The binder covers an arginine-rich surface of RlpA, a probable endolytic peptidoglycan transglycosylase from Myxococcota. This surface comprises a strand near the N-terminus, a second strand further along the chain, and neighboring loops. All structures and effects on binding described here are computed, resting on a model's judgment of the interface rather than on measurement.

Target sequence: MRGALVIAALMLAACGAQRARSEHASDDTTTTSATPVVLPVSDWRAAYVDRRALRTMEGAASYYHDSLAGRSTASGEPYDPTEYTAANRTLPFGTVLRIVRIDTGRSVIVRVNDRGPFGRRRRLLDLSRAAAEELGMIERGVVRVRAEVLELGD

Starting sequence of the 93-residue minibinder: MKVYRIEVTYEDSSEDDEVIVLRFRVRLETEGEPPETFLAEVQYPKDPSERENVIIEIVNPNGEPADLSSEVLEEIFDRVLEILEELLGVKLR

Each mutant is compared with the parent sequence, the best design at that point. Edits are always in the binder, and target residues are identified as such.

## Mutant 1

Val8Ile/Ser13Gly alters the first strand, where Val8 pairs its backbone with target Ala20 and Ser13 grazes target Ala8 and Met11. With these edits in place, predicted binding falls. The binder shifts, Ile8 loses the pairing, and Glu7 loses its salt bridge to target Arg21. Glycine's flexibility may loosen the strand, though neither edit is tested alone.

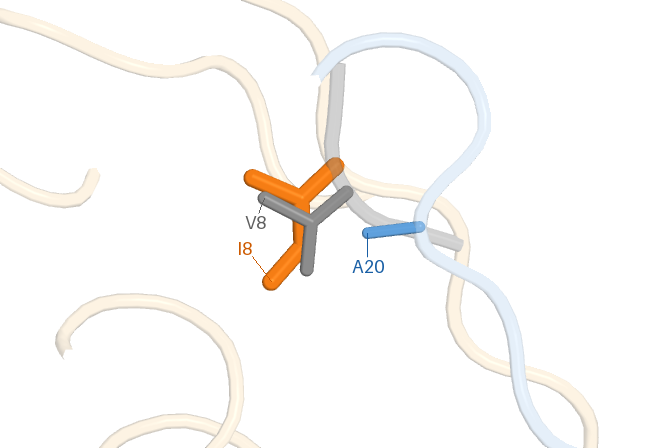
Val8Ile beside target Ala20, with the old side chain gray, the new one orange and target residues blue. Only one of the repeated predictions is pictured each time, with dashes for its possible hydrogen bonds; the text goes by what most predictions agree on, which may be fewer bonds.

## Mutant 2

In Ile6Val/Asp47Gly/Glu57Phe, the original Ile6 pairs with the backbone of target Ser22, while Asp47 and Glu57 form salt bridges to target Arg120 and Arg55. Checked in silico, the mutant looks like a major downgrade. The model cannot place it reliably. Removing acids that face arginines may contribute.

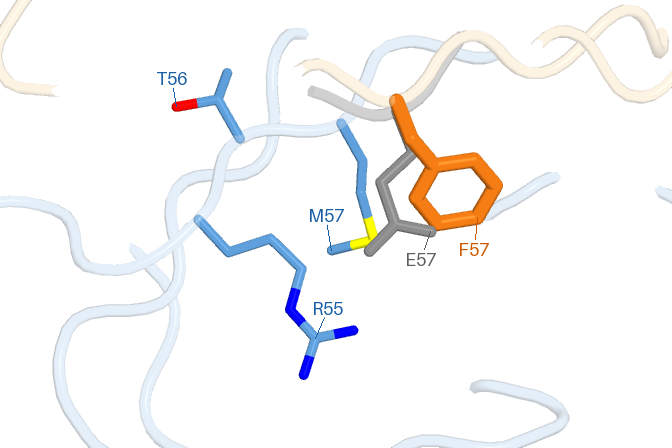
Glu57Phe with target Arg55, Thr56 and Met57.

## Mutant 3

Glu18Gln/Gln43Leu/Leu87Ile replaces a salt bridge to target Arg122, a glancing contact with target Arg89 and Arg122, and packing against target Met11 and Gln18, respectively. Per the model, it probably impairs recognition severely. No dependable arrangement emerges, perhaps because a less acidic, more hydrophobic patch suits these arginines poorly.

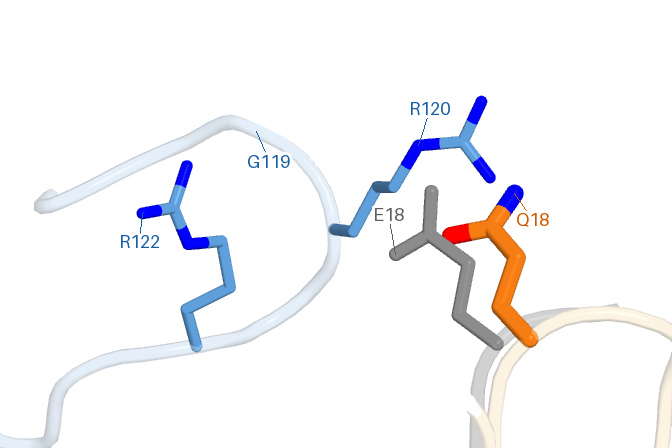
Glu18Gln with target Gly119, Arg120 and Arg122.

## Mutant 4

Lys46Thr/Phe77Gln changes a lysine that brushes target Leu5 and a helix phenylalanine lying against target Thr56, Met57 and Glu58. When it is applied, contact with the target should weaken greatly. The binder's position becomes uncertain. Loss of the aromatic ring's broad packing surface is the likelier cause.

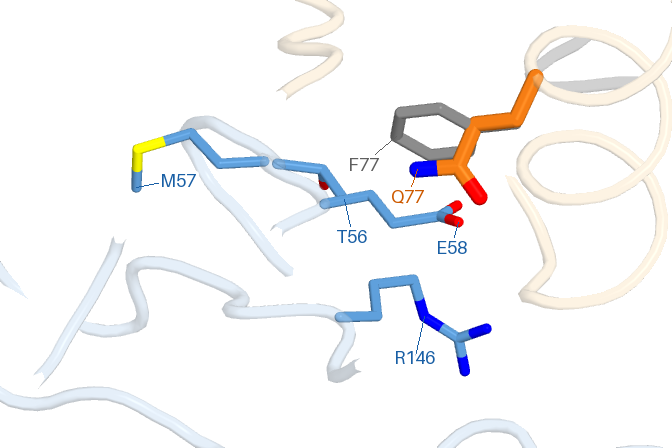
Phe77Gln, overlaid on the parent pose, with target Thr56, Met57, Glu58 and Arg146.

## Mutant 5

Tyr4Phe/Glu15Lys/Glu52Asp affects residues that respectively pair with target His24, rest on target Leu5 and hydrogen-bond to target Arg144. The expectation is that it weakens binding. Phe4 and Asp52 preserve their contacts, but Lys15 leaves target Leu5 and neighboring Asp16 loses its salt bridge to target Arg122. The charge reversal plausibly unsettles this acidic segment.

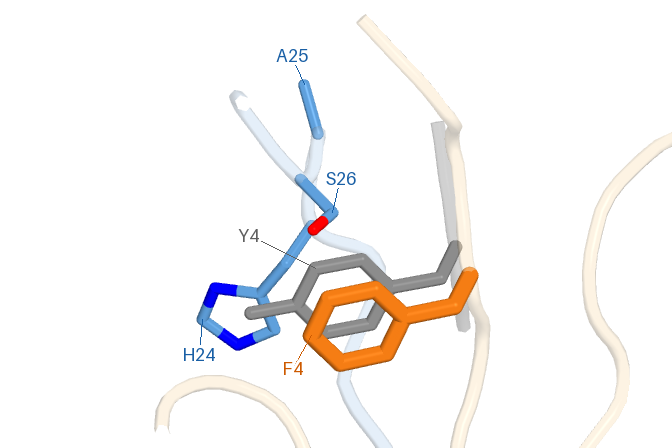
Tyr4Phe with target His24, Ala25 and Ser26.

## Mutant 6

Asp47Glu/Glu57Asp/Asp67Asn/Glu86Lys alters the acids bridging to target Arg120, Arg55 and Arg52, along with Glu86, which has no stable partner. With these edits in place, predicted binding stays about level, and the parent sequence is retained. Asp57 keeps its salt bridge, whereas Glu47 and Asn67 do not, suggesting that the latter bridges are dispensable.

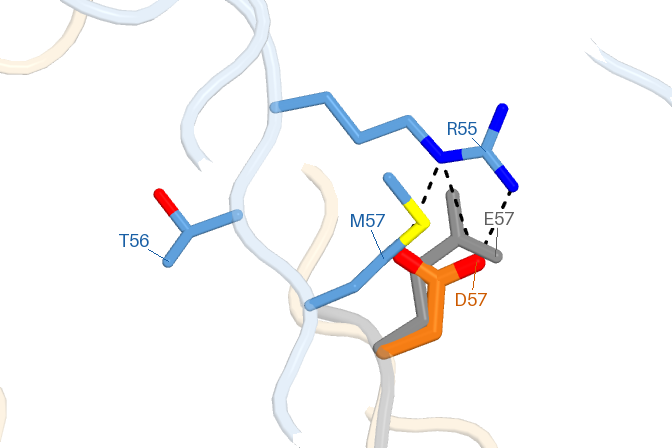
Glu57Asp with target Arg55, Thr56 and Met57.

## Mutant 7

Glu50Asp/Glu57Val/Arg79Tyr changes side chains that meet target Arg121, Arg55 and Ser22, respectively. Checked in silico, it looks like a downgrade. The complex is too uncertain to yield contacts, so the cause is unresolved, although valine cannot form the salt bridge at position 57.

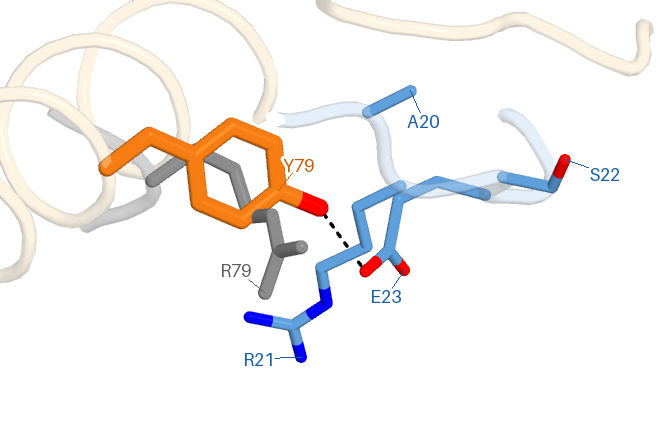
Arg79Tyr with target Ala20, Arg21, Ser22 and Glu23.

## Mutant 8

Gln43Glu/Ser49Glu/Val59Lys/Ala66Ile involves lightly engaged positions. Gln43 skims target Arg89 and Arg122, Val59 target Arg55, and Ala66 target Ala53 and Leu54, while Ser49 has no steady contact. Per the model, the mutant probably enhances recognition, and it becomes the parent sequence.

In a shifted pose, Glu43 forms salt bridges with target Arg89 and Arg122. Ile66 pairs its backbone with target Ala53 and packs against target Arg55, as does Lys59 despite its like charge. Glu49 remains unengaged. Charge complementarity and added packing probably both help, but their shares cannot be separated.

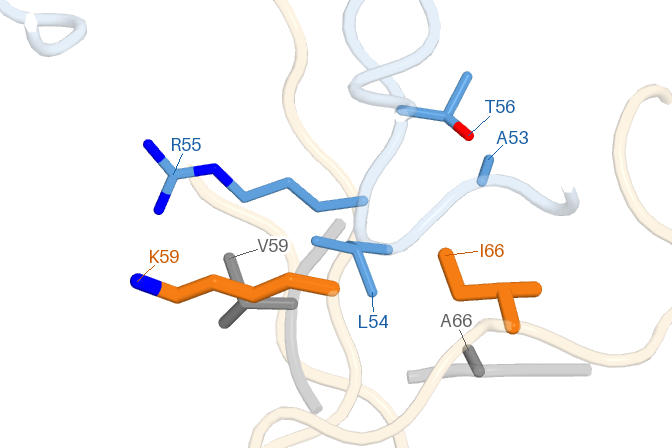
Ala66Ile and Val59Lys with target Ala53, Leu54, Arg55 and Thr56.

## Mutant 9

Ile56Lys/Ile58Leu lies in the fourth strand, where the isoleucines pair with the backbones of target Glu58 and Thr56. When it is applied, contact with the target should weaken sharply. No convincing complex forms in the model. Both replacements can still make backbone hydrogen bonds, so the old contacts do not explain the result.

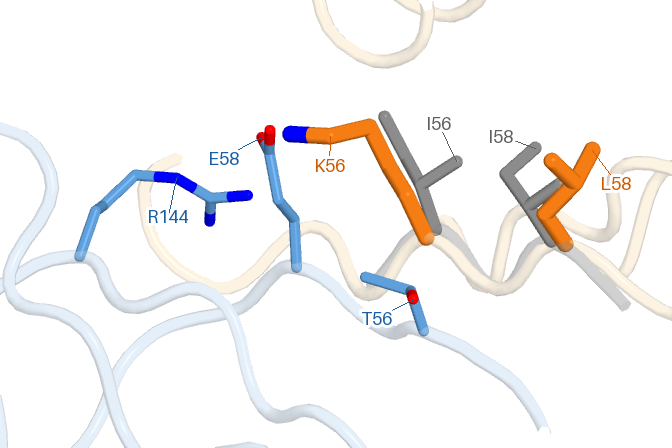
Ile56Lys and Ile58Leu, overlaid on the parent pose, with target Thr56, Glu58 and Arg144.

## Mutant 10

Ile6Val/Glu57Arg/Ser69Glu alters the partners of target Ser22 and Arg55, plus a serine grazing target Thr29 to Thr31. The expectation is that it weakens binding greatly. The binder has no reliable placement. Arg57 could repel target Arg55, but Ile6Val, shared with mutant 2, is also suspect.

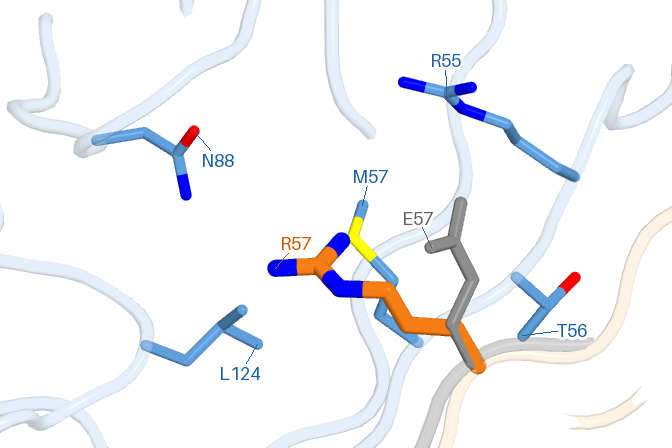
Glu57Arg, overlaid on the parent pose, with target Arg55, Thr56, Met57, Asn88 and Leu124.

## Mutant 11

Glu43Phe/Ile55Ser/Glu57Val replaces the acids bridging to target Arg89, Arg122 and Arg55, and an isoleucine packed against target Leu124. With these edits in place, predicted binding falls steeply. The pose is unresolved, plausibly because charge pairing and hydrophobic packing are removed together.

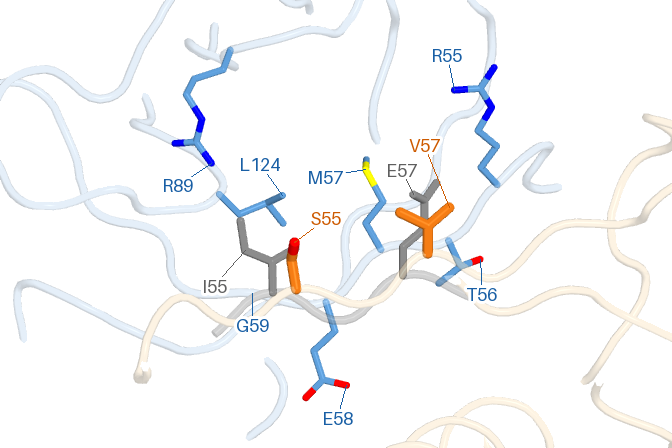
Glu57Val and Ile55Ser with target Arg55 to Gly59, Arg89 and Leu124.

## Mutant 12

Val8Ile/Glu57Leu/Ser69Leu/Glu75His changes the partners of target Ala20 and Arg55, the serine near target Thr29 to Thr31, and a glutamate hydrogen-bonded to target Ser22. Checked in silico, it looks about neutral, and the parent sequence stands.

Ile8 keeps its backbone pairing this time, Leu57 packs against target Arg55 and Met57, Leu69 meets target Asp28, and His75 hydrogen-bonds to target His24. Position 57 therefore seems not to require an acid, at least alongside these new contacts.

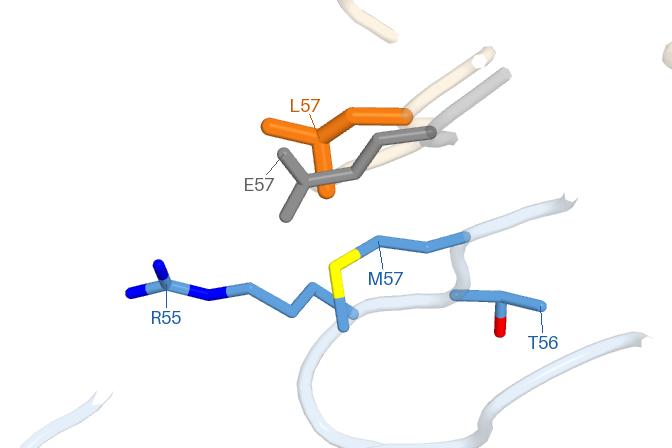
Glu57Leu with target Arg55, Thr56 and Met57.

## Mutant 13

In Ser14Glu/Val54Ile/Ile58Leu, the original Ser14 has no stable partner, while Val54 and Ile58 bond through their backbones to target Arg144 and Thr56. Per the model, the mutant probably enhances recognition, and it is carried forward.

Both backbone contacts persist and Glu14 stays unengaged. Elsewhere, Ser70 gains a hydrogen bond to target Arg146 and Leu73 eases away from target Thr56. The contacts do not clearly explain the gain, but Leu58, also present in mutant 9, is evidently tolerable here.

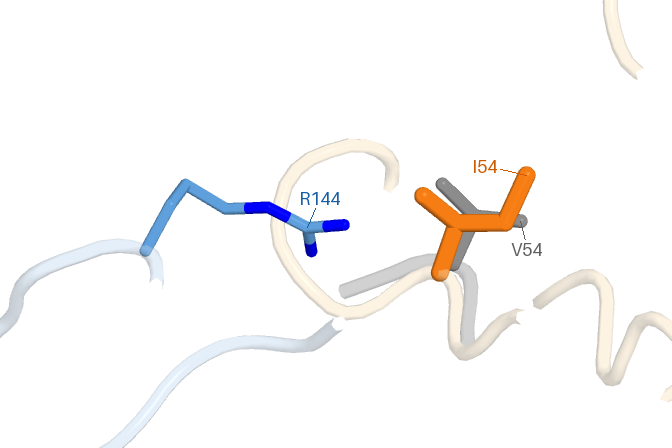
Val54Ile with target Arg144, the old binder overlaid on the new pose.

## Mutant 14

Ile56Lys/Leu73Ile changes the backbone partner of target Glu58 and a leucine just reaching target Thr56. When it is applied, contact with the target should strengthen, and the mutant becomes the parent sequence.

The pose shifts, and Lys56 adds packing and a salt bridge to target Glu58 while keeping the backbone pairing. Ile73 remains marginal. The new charge pair may outweigh the closeness of target Arg144 and the lost bridge from Glu18 to target Arg122. Since mutant 9 also carries Lys56, any benefit appears to depend on the surrounding sequence.

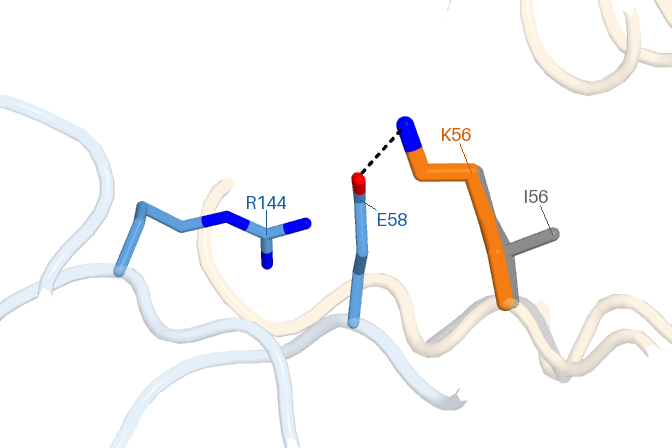
Ile56Lys with target Glu58 and Arg144, the old binder overlaid on the new pose.

## Mutant 15

Ile66Tyr/Phe77Asn replaces an isoleucine lying along target Ala53 to Arg55 and the ring resting on target Glu58. The expectation is that it weakens binding severely. The model finds no trustworthy arrangement. As in mutant 4, a polar amide replaces Phe77, suggesting that the ring matters, though Tyr66 may also be too bulky.

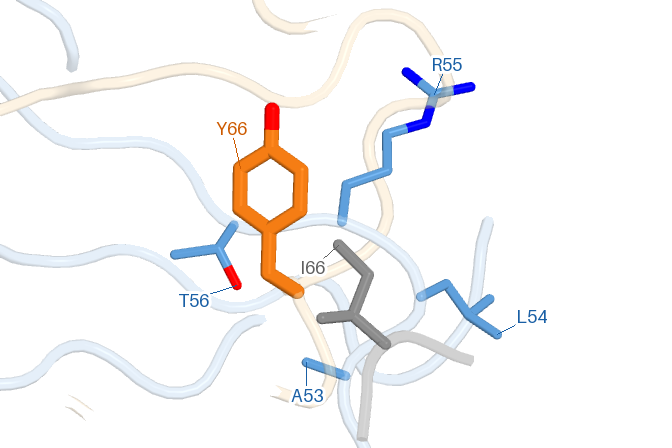
Ile66Tyr, overlaid on the parent pose, with target Ala53, Leu54, Arg55 and Thr56.

## Mutant 16

In Lys2Ile/Glu7Gln/Glu18Asp/Leu58Tyr, the original Lys2 brushes target His24 and Ser26, Glu7 bridges to target Arg19, Glu18 rests on target Arg120, and Leu58 pairs with target Thr56. With these edits in place, predicted binding falls.

Tyr58 keeps its pairing and Asp18 gains a salt bridge to target Arg122. However, Gln7 disengages, Ile2 moves onto target Arg21, and Tyr4 loses target His24. The first strand seems to slip, perhaps for want of the charge at position 7.

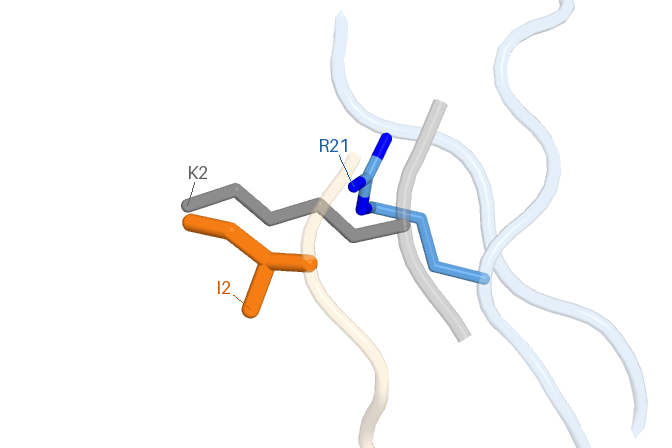
Lys2Ile with target Arg21, the old binder overlaid on the new pose.

## Mutant 17

Val19Leu/Glu50Tyr/Ile54Lys/Glu86Pro alters a valine packed on target Arg122, an acid bridging to target Arg121, a backbone partner of target Arg144, and an unengaged helix residue. Checked in silico, it looks like a major downgrade. Its placement is uncertain. Losing an acid and adding a lysine near arginines could be responsible, as could proline disrupting the helix.

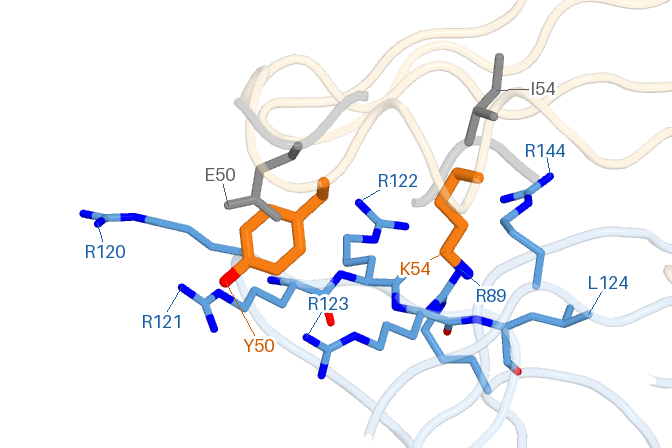
Ile54Lys and Glu50Tyr, overlaid on the parent pose, with target Arg89, Arg120 to Leu124, and Arg144.

## Mutant 18

Glu14Ser/Lys56Ile/Ile66Ala restores starting residues in place of an unengaged glutamate, the lysine bridging to target Glu58, and the isoleucine along target Ala53 to Arg55. Per the model, it probably impairs recognition severely.

The pose shifts, Ile56 retains only its backbone pairing, and Ala66 merely grazes target Ala53. This supports a role for Lys56 and Ile66, without isolating either.

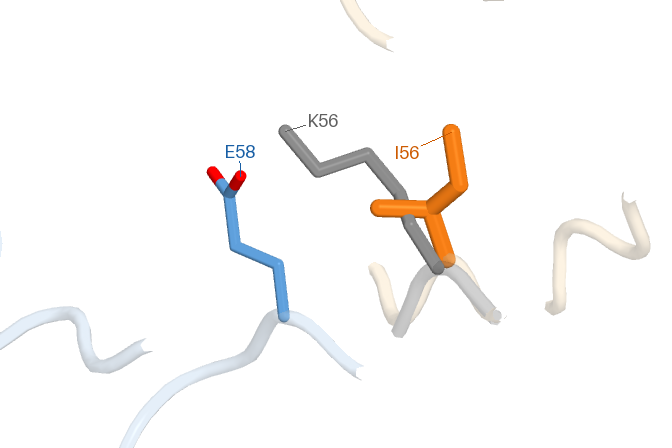
Lys56Ile with target Glu58, the old binder overlaid on the new pose.

## What the predictions favor

The best design is mutant 14, which also inherits the edits of mutants 8 and 13. Its interface is modelled with confidence, and its predicted binding is far better than that of the starting design.

Final sequence: MKVYRIEVTYEDSEEDDEVIVLRFRVRLETEGEPPETFLAEVEYPKDPEERENIIKELKNPNGEPIDLSSEVIEEIFDRVLEILEELLGVKLR

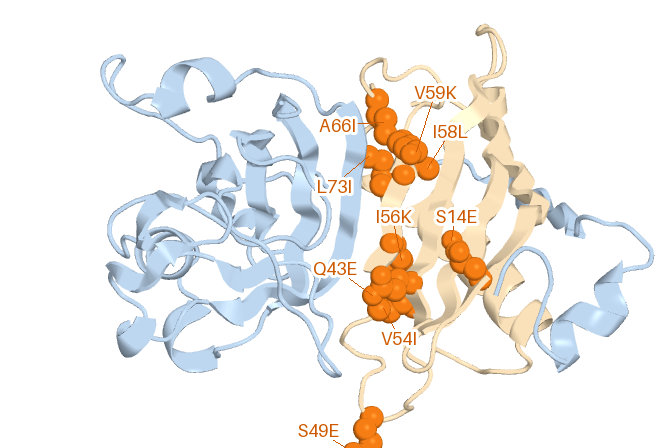
The final complex, with the target pale blue, the binder pale orange and side chains that differ from the start as orange spheres.

The predictions favor backbone pairing along both target strands. Binder positions 4, 6, 8 and 10 follow target His24 to Gln18, while positions 56, 58 and 66 follow target Glu58 to Ala53.

Around this framework, they favor acids at binder positions 7, 16, 43 and 50, facing target Arg19, Arg122, Arg89 and Arg121, and, in a suitable context, lysine at 56 facing target Glu58. Hydrophobic packing comes from Ile55, Ile66 and Phe77. Position 57 accepts glutamate, aspartate or leucine, whereas phenylalanine, valine and arginine there appear only in mutants predicted to be weaker.

The changes to avoid are polar replacements for Phe77, valine at 6, glycine or proline within strands and helices, and stripping acids from beside the target's arginine-rich loop. Because every mutant combines edits, each of these preferences remains an inference.